A binder for this site faces a problem of mixed chemistry. The target, an SRCR domain-containing protein from Streptomyces, presents strands and loops on which acidic side chains lie among aromatic rings, aliphatic groups and cysteines. Covering nonpolar surface is generally favorable, but taking water away from a carboxylate is costly unless a new partner supplies hydrogen bonds.

The target sequence is: MNESLPVDVADMLAAVLNGGTLVHIALRRQVPHLSVRARCTCGCGTAYFELDTSKMEPAPTGPGTVVAAESQLVTEAGECPGEVLVFTQGGYLSWLEVCSWSDDIEVTLAAACNWLQTRS

The binder is a nanobody, which starts as: QWQLVESGGGLVQAGGSLRLSCTASGFDVRDVYNGWYRQTAGNEREWVAWISITGRTYYADSVKGRFTISRDNAKNTVYLQMNSLKPEDTAVYYCAAKSHIPERFGKVKYWGQGTPVTVSS

Predicted complex (target, then binder):
């Protein structure tokens, strides 16, 4: 387990990279080697990653920037104020984005962990 | 330089339809998130619809089933198809685009000038 990952990031990655696809399997193997190099200046909790790729196989996403996982956020009241996306570059985890379109509901990564539609 | 230009607003009878267009220049609509917002007199701007980079669409409860957001990549244009219009849909409608800028660890959001829509009873 990578001790440098903040708990909100680690929890979100575990929740959204939970599929059985070859992409998700490969990306989960990258998580223990991941660190957060920065957070979005807006305070939403978007996390930019750093990864030593010299010891890691890339996930089979194809070239370029790819969204490897996404989840809509649904509040306890049933509103959908935003989404979370996991971006890869060249098959490597690159950033975890929190995107909000609501002006009334504050969406942070920590709050988003409670608003996932959990995959069974 | 990024620009968004809305068109297609106007006066329409309740129950009618309008299609709003938002033409982008300076960027590709496939590379950003796009949304529509609206603002009524004396109120704050409210979210209406959103289309993700992956093409997934989202709608405010007040417009679900009546409005549809879409993209035409060849025309670099995002649309809002508004059907079964009600007087409470009267507002100035704004197109927005949001882009992630990873080298700056941030996001930037752009707005169009707005296009007024009036739905008469």

Numbering runs sequentially along each chain and follows no antibody scheme. All structures and effects here come from computation, not from experiment.

In the starting model, the binder's CDR2 lies against target Glu70, Glu83 and Trp101, its CDR1 reaches target Leu85 and Glu97, and its CDR3 covers the region around target Tyr48. Each step changes the best design so far, which we call the baseline.

We begin with Tyr58→Thr in CDR2. The tyrosine rests against target Gln72, Cys80 and Trp101 and hydrogen-bonds to target Glu83. The change likely makes the nanobody a looser binder than the baseline. Threonine still meets target Cys80 and Trp101 and bonds to Gln72, but target Glu83 loses its bonds to both this position and binder Ser52. The short side chain probably cannot satisfy that carboxylate, and we keep tyrosine.

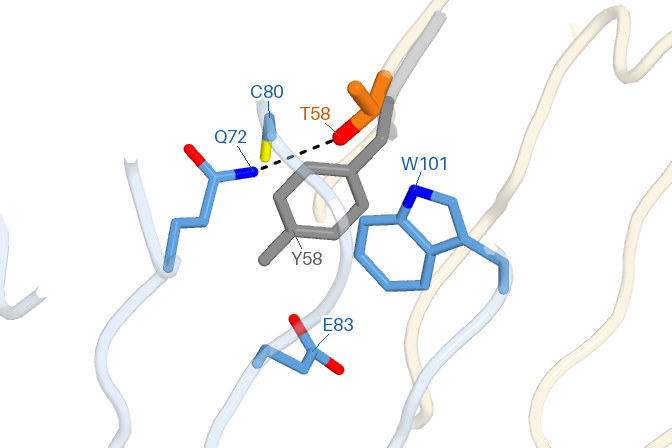
Tyr58→Thr is shown with the old side chain in gray, the new one in orange, and target Gln72, Cys80, Glu83 and Trp101 in blue. Only one of the repeated predictions is pictured each time, with dashes for its possible hydrogen bonds; the description keeps to bonds found in a majority of the models.

Tyr58→Leu replaces the same ring, and its hydroxyl directed at target Glu83, with a branched hydrocarbon. For this variant, the predicted strength of binding shrinks sharply. No reliable placement of the binder emerges, so there are no new contacts to read. We can infer that hydrophobicity alone is not enough here.

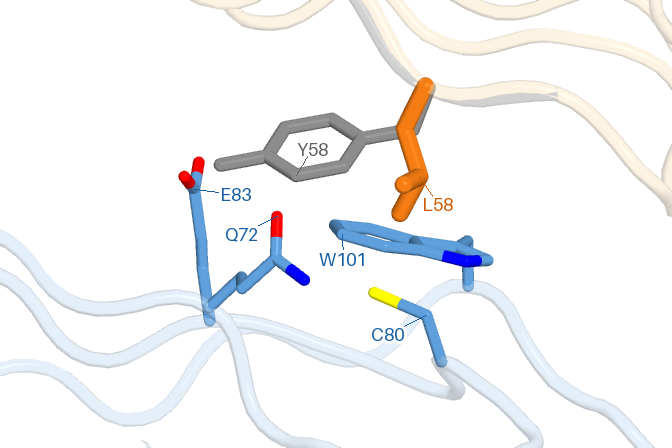
Tyr58→Leu is overlaid on the baseline pose, beside target Gln72, Cys80, Glu83 and Trp101.

Now consider Trp50→Tyr, also in CDR2, where the indole lies against target Cys99 and Trp101. With this change, the binder is predicted to hold the target far less firmly. The modelled complex is too uncertain to interpret, though a smaller, more polar ring may cover this patch poorly. Tryptophan stays.

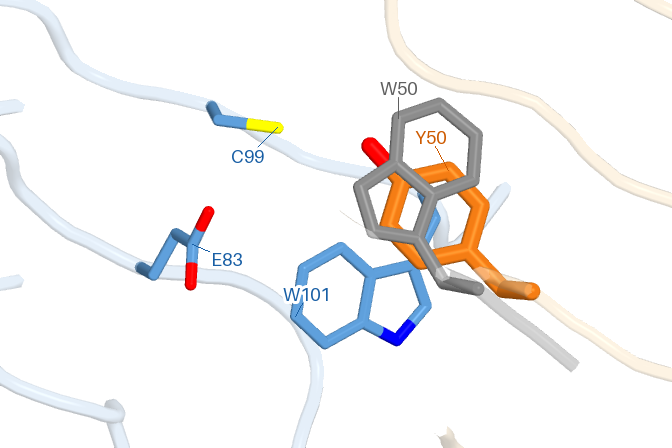
Trp50→Tyr is shown with target Glu83, Cys99 and Trp101.

Ser52→Arg puts a long cation in CDR2 where a small hydroxyl bonds to target Glu83. In the prediction, this seems to hurt binding badly. No dependable arrangement is found; perhaps the bulk of arginine outweighs its attraction to the nearby acids. The starting design remains the baseline.

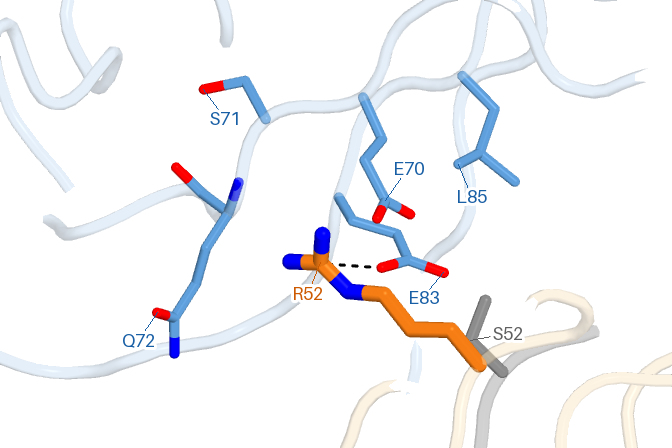
Ser52→Arg is shown among target Glu70, Gln72, Glu83 and Leu85.

In CDR3, Gly106→Ile adds a side chain to a residue whose backbone hydrogen-bonds to target Tyr48. Upon this change, the complex is expected to form more readily. The backbone bond disappears, and isoleucine only grazes target Cys40, Thr41 and Tyr48. However, binder His100 gains a bond to target Glu97, and binder Lys107 settles against target Cys40 and Thr46. The benefit may be indirect, since a branched residue restricts a loop that glycine leaves flexible. Ile106 joins the baseline.

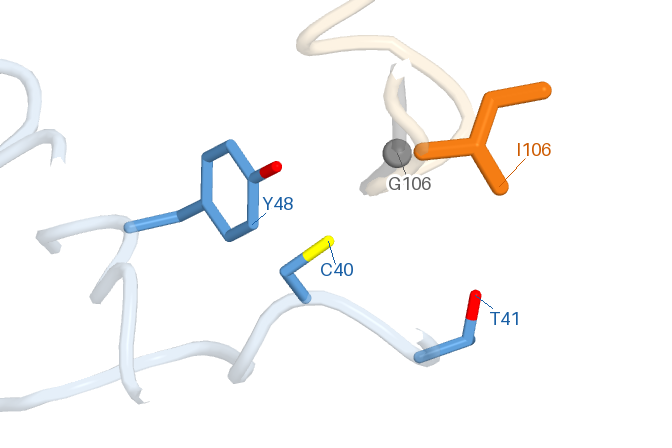
Gly106→Ile is shown with target Cys40, Thr41 and Tyr48.

The neighboring change is Lys107→Leu. The lysine lies along target Cys40, Thr46 and Glu97, bonding to Thr46 and to the backbone of target Val98. Introduce leucine and what you get is a predicted improvement in binding. It contacts target Cys42 instead, while binder His100 shifts from target Tyr48 and Trp95 to Cys40 and Thr46, and binder Tyr33 meets target Glu83. A nonpolar group plausibly suits this cysteine-rich loop and avoids the cost of partly burying a charge. We carry Leu107 forward.

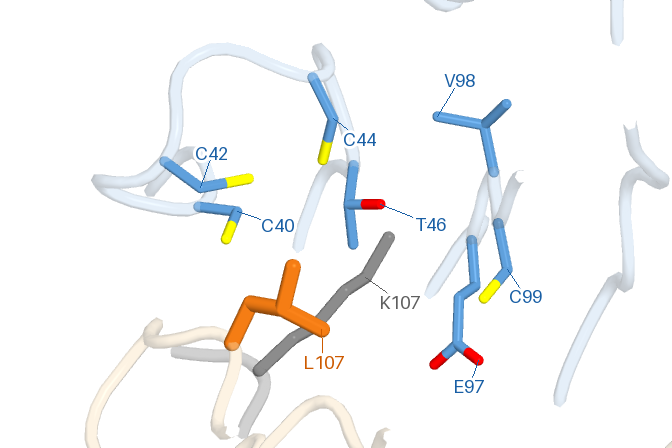
Lys107→Leu is shown with target Cys40, Cys42, Thr46, Glu97 and Val98.

The next step is Asp28→Ala/Tyr33→His/Lys109→Gln. Binder Asp28 in CDR1 and Lys109 in CDR3 have no lasting target contact, whereas Tyr33 in CDR1 touches target Glu83, Leu85, Glu97 and Cys99 and bonds to Glu97. Together, the changes likely make a tighter binder than the baseline.

Histidine keeps the bond to target Glu97 and the contacts with Leu85 and Cys99. Binder Ile53 picks up contact with target Phe87, while binder Ser52 loses its bond to target Glu83. A compact polar ring may fit better between the acids, but no single change can take the credit. All three enter the baseline.

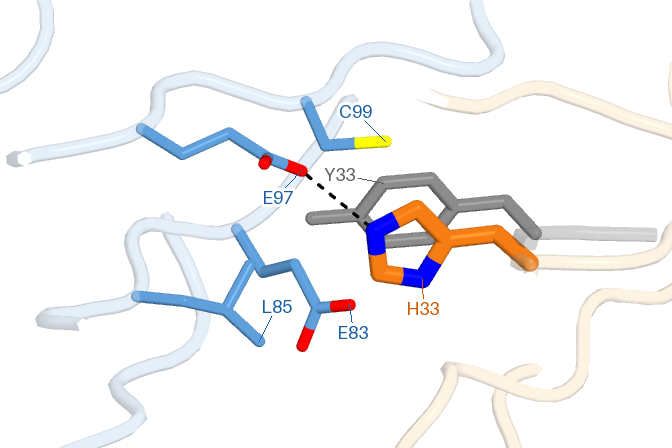
Tyr33→His is shown with target Glu83, Leu85, Glu97 and Cys99.

Thr54→Lys/Tyr58→Asn/Lys98→Ala spans CDR2 and CDR3. Binder Thr54 touches target Val67 and bonds to Glu70, binder Tyr58 bridges target Glu83 and Trp101, and binder Lys98 bonds to the backbone of target Ser100. For this variant, the computed strength of binding falls steeply, and no trustworthy complex remains to inspect. Losing Tyr58 is a reasonable suspect given the earlier steps, although either companion could contribute. None is kept.

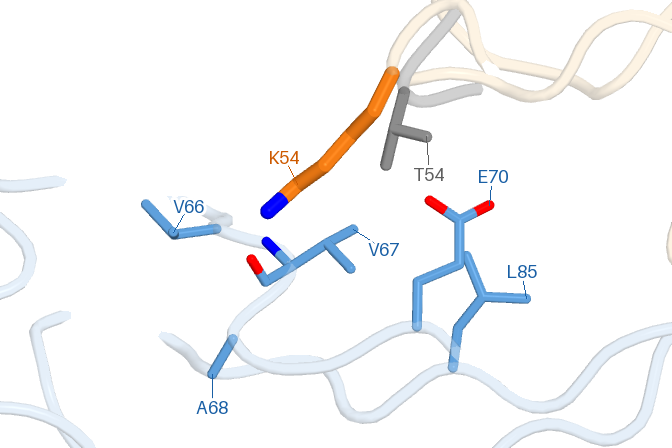
Thr54→Lys is overlaid on the baseline pose, near target Val67, Glu70 and Leu85.

His100→Phe alters a CDR3 ring that contacts target Cys40, Thr46 and Glu97 and hydrogen-bonds to Thr46 and Glu97. With phenylalanine, the modelled binder holds the target about as firmly. The new ring lies against target Thr46, Tyr48 and Trp95. Binder Leu107 moves from target Cys42 to Glu97, and binder Pro102 leaves target Trp95. Aromatic packing apparently offsets the lost bonds, and the baseline retains histidine.

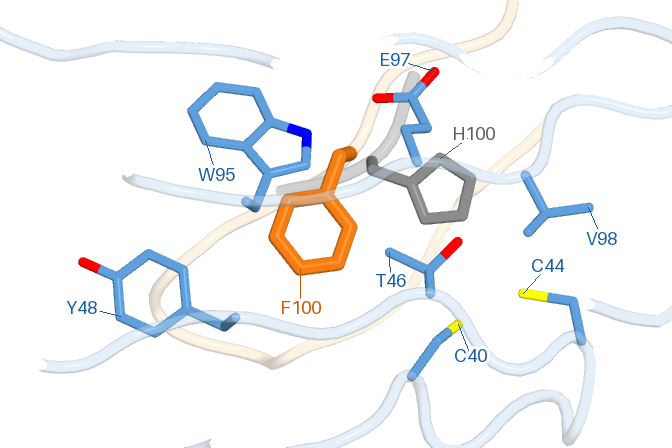
His100→Phe is shown with target Cys40, Thr46, Tyr48, Trp95 and Glu97.

Next comes Trp50→Pro/Arg56→His/Pro102→Ile. In CDR2, Trp50 covers target Cys99 and Trp101, while Arg56 leans on target Glu70 and bonds to Gln72. In CDR3, Pro102 sits against target Tyr48 and Trp95. The combination seems to hurt predicted binding and is set aside.

Of those target partners, Pro50 keeps only Trp101, His56 just brushes Glu70, and Ile102 keeps only Trp95. Binder Tyr37, in the framework, loses its bond to the backbone of target Trp101, and binder His100 trades its bonding partners for target Tyr48. Thinner contact is the likely cause, though we cannot divide the blame.

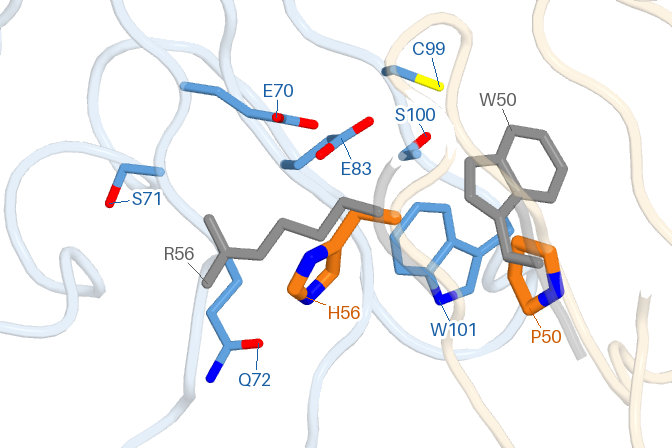
Arg56→His and Trp50→Pro are shown with target Glu70, Gln72, Cys99 and Trp101.

Tyr58→Glu returns to the ring that meets target Gln72, Cys80, Glu83 and Trp101. Upon this change, the complex is predicted to form less readily. Glutamate still touches target Cys80 and Trp101 but gives up Gln72 and Glu83, and a new bond from binder His33 to target Glu83 does not make up the difference. Like the other replacements, it lacks the hydroxyl-bearing ring, and it probably adds repulsion between acids. Tyrosine stays.

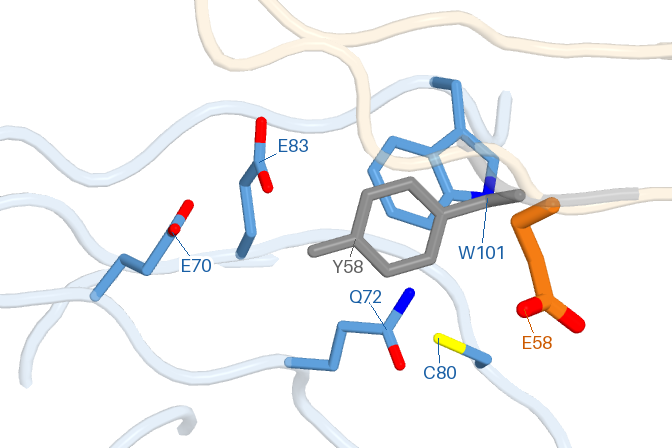
Tyr58→Glu is shown with target Glu70, Gln72, Cys80, Glu83 and Trp101.

Arg104→Leu removes a charge from a CDR3 position with no persistent target contact. Make this change and you get essentially no shift in predicted binding. Leucine finds no steady partner either, presumably because the position lies outside the interface. The baseline is unchanged.

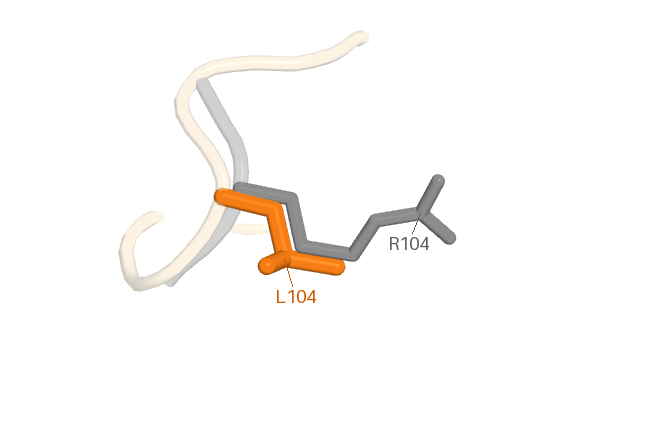
Arg104→Leu is shown with no target residue near enough to draw.

In Ile53→Thr/Thr54→Tyr/Pro102→Val, the original isoleucine touches target Phe87, the threonine touches target Val67 and bonds to Glu70, and the proline meets target Tyr48 and Trp95. These changes likely make a much looser binder than the baseline.

Binder Thr53 scarcely reaches target Phe87, while binder Val102 keeps the proline's partners. Binder Tyr54 spreads over target Val67, Glu70 and Leu85 and bonds to Glu83. Binder Arg56 gains a salt bridge to target Glu70, but binder Ser52 loses its bond to that acid and binder His33 leaves target Leu85. The large tyrosine may displace its neighbors, although its effect is not isolated. We discard the set.

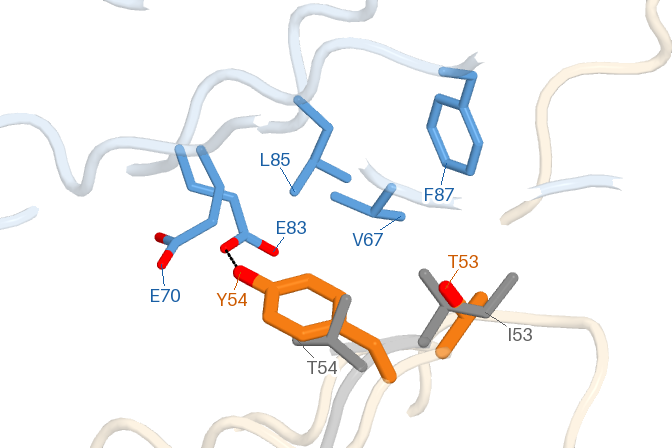
Thr54→Tyr and Ile53→Thr are shown with target Val67, Glu70, Glu83, Leu85 and Phe87.

Ser52→Arg now recurs on the current baseline, where the serine bonds to target Glu70. For this variant, the predicted strength of binding shrinks. Arginine forms a salt bridge with target Glu83 and reaches Cys99 and Trp101. Meanwhile, binder His33 loses target Leu85 and Cys99, and binder Tyr37 loses its bond to the target backbone. Crowding would explain both arginine results: a salt bridge need not repay the disturbance around it. Serine stays.

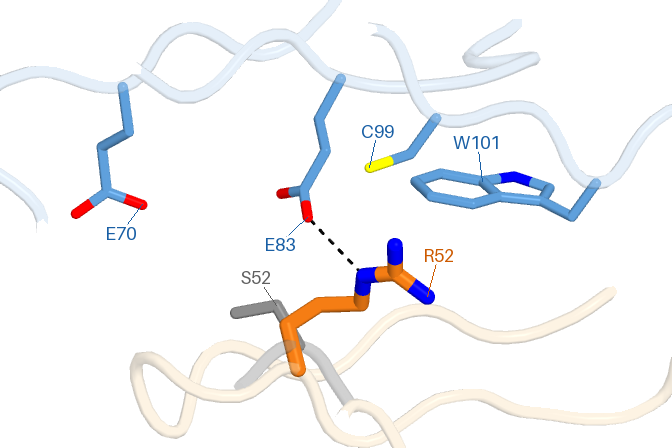
Ser52→Arg is shown with target Glu70, Glu83, Cys99 and Trp101.

Ser52→Asn exchanges that same hydroxyl, bonded to target Glu70, for an amide. With this change, the binder is expected to hold the target about as firmly. Asparagine bonds to target Glu70 and Glu83, while binder Arg56 loses its bond to target Gln72. A modest polar group seems to fit, with gains and losses roughly cancelling, and the baseline stands.

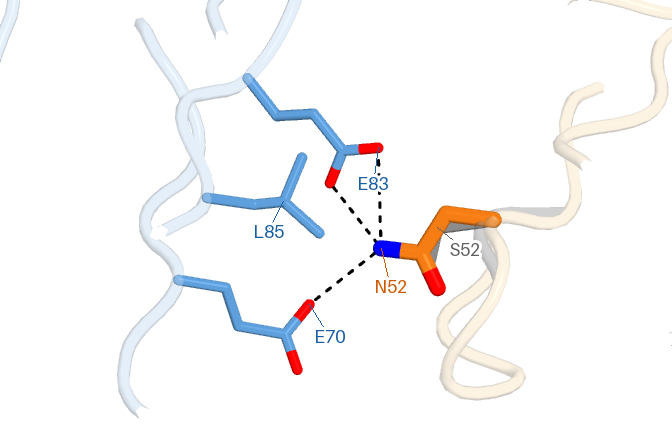
Ser52→Asn is shown with target Glu70, Glu83 and Leu85.

The best design of the series therefore carries Asp28→Ala/Tyr33→His/Gly106→Ile/Lys107→Leu/Lys109→Gln. It ranks far above the start in predicted binding, and its interface is modelled with confidence.

Its sequence is: QWQLVESGGGLVQAGGSLRLSCTASGFAVRDVHNGWYRQTAGNEREWVAWISITGRTYYADSVKGRFTISRDNAKNTVYLQMNSLKPEDTAVYYCAAKSHIPERFILVQYWGQGTPVTVSS

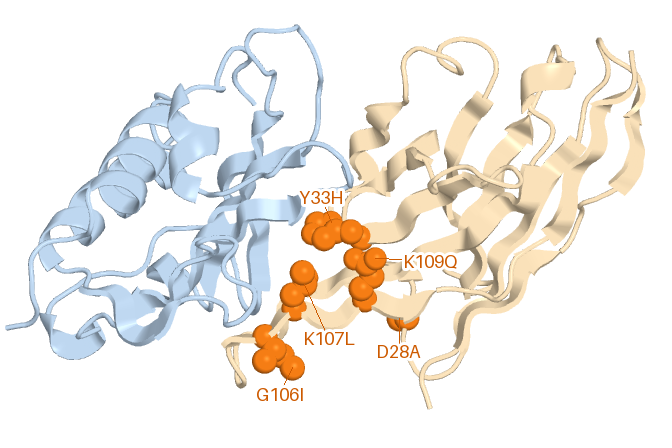
The whole final complex is shown with the target in pale blue, the binder in pale orange, and side chains that differ from the start as orange spheres.

What does this target want from a binder? The predictions favor large aromatics in CDR2: Trp50 against target Cys99 and Trp101, and Tyr58 packing nearby while bonding to target Glu83. They favor meeting the target's acids with compact hydrogen-bond donors, such as serine or asparagine at binder position 52. Binder His33 and Thr54 fit that pattern, and Ile53 supplies a nonpolar partner for target Phe87, but these positions are tested only in combinations.

In CDR3, the predictions favor isoleucine over glycine at 106 and leucine over lysine at 107, beside the target's cysteine-rich loop. Binder Pro102 and Phe105 cover target Tyr48, although Phe105 is never varied. Binder position 100 accepts histidine or phenylalanine, and 104 accepts arginine or leucine. The changes to avoid, by these predictions, are shrinking the aromatics at 50 and 58 and placing arginine at 52, however inviting the neighboring acids look.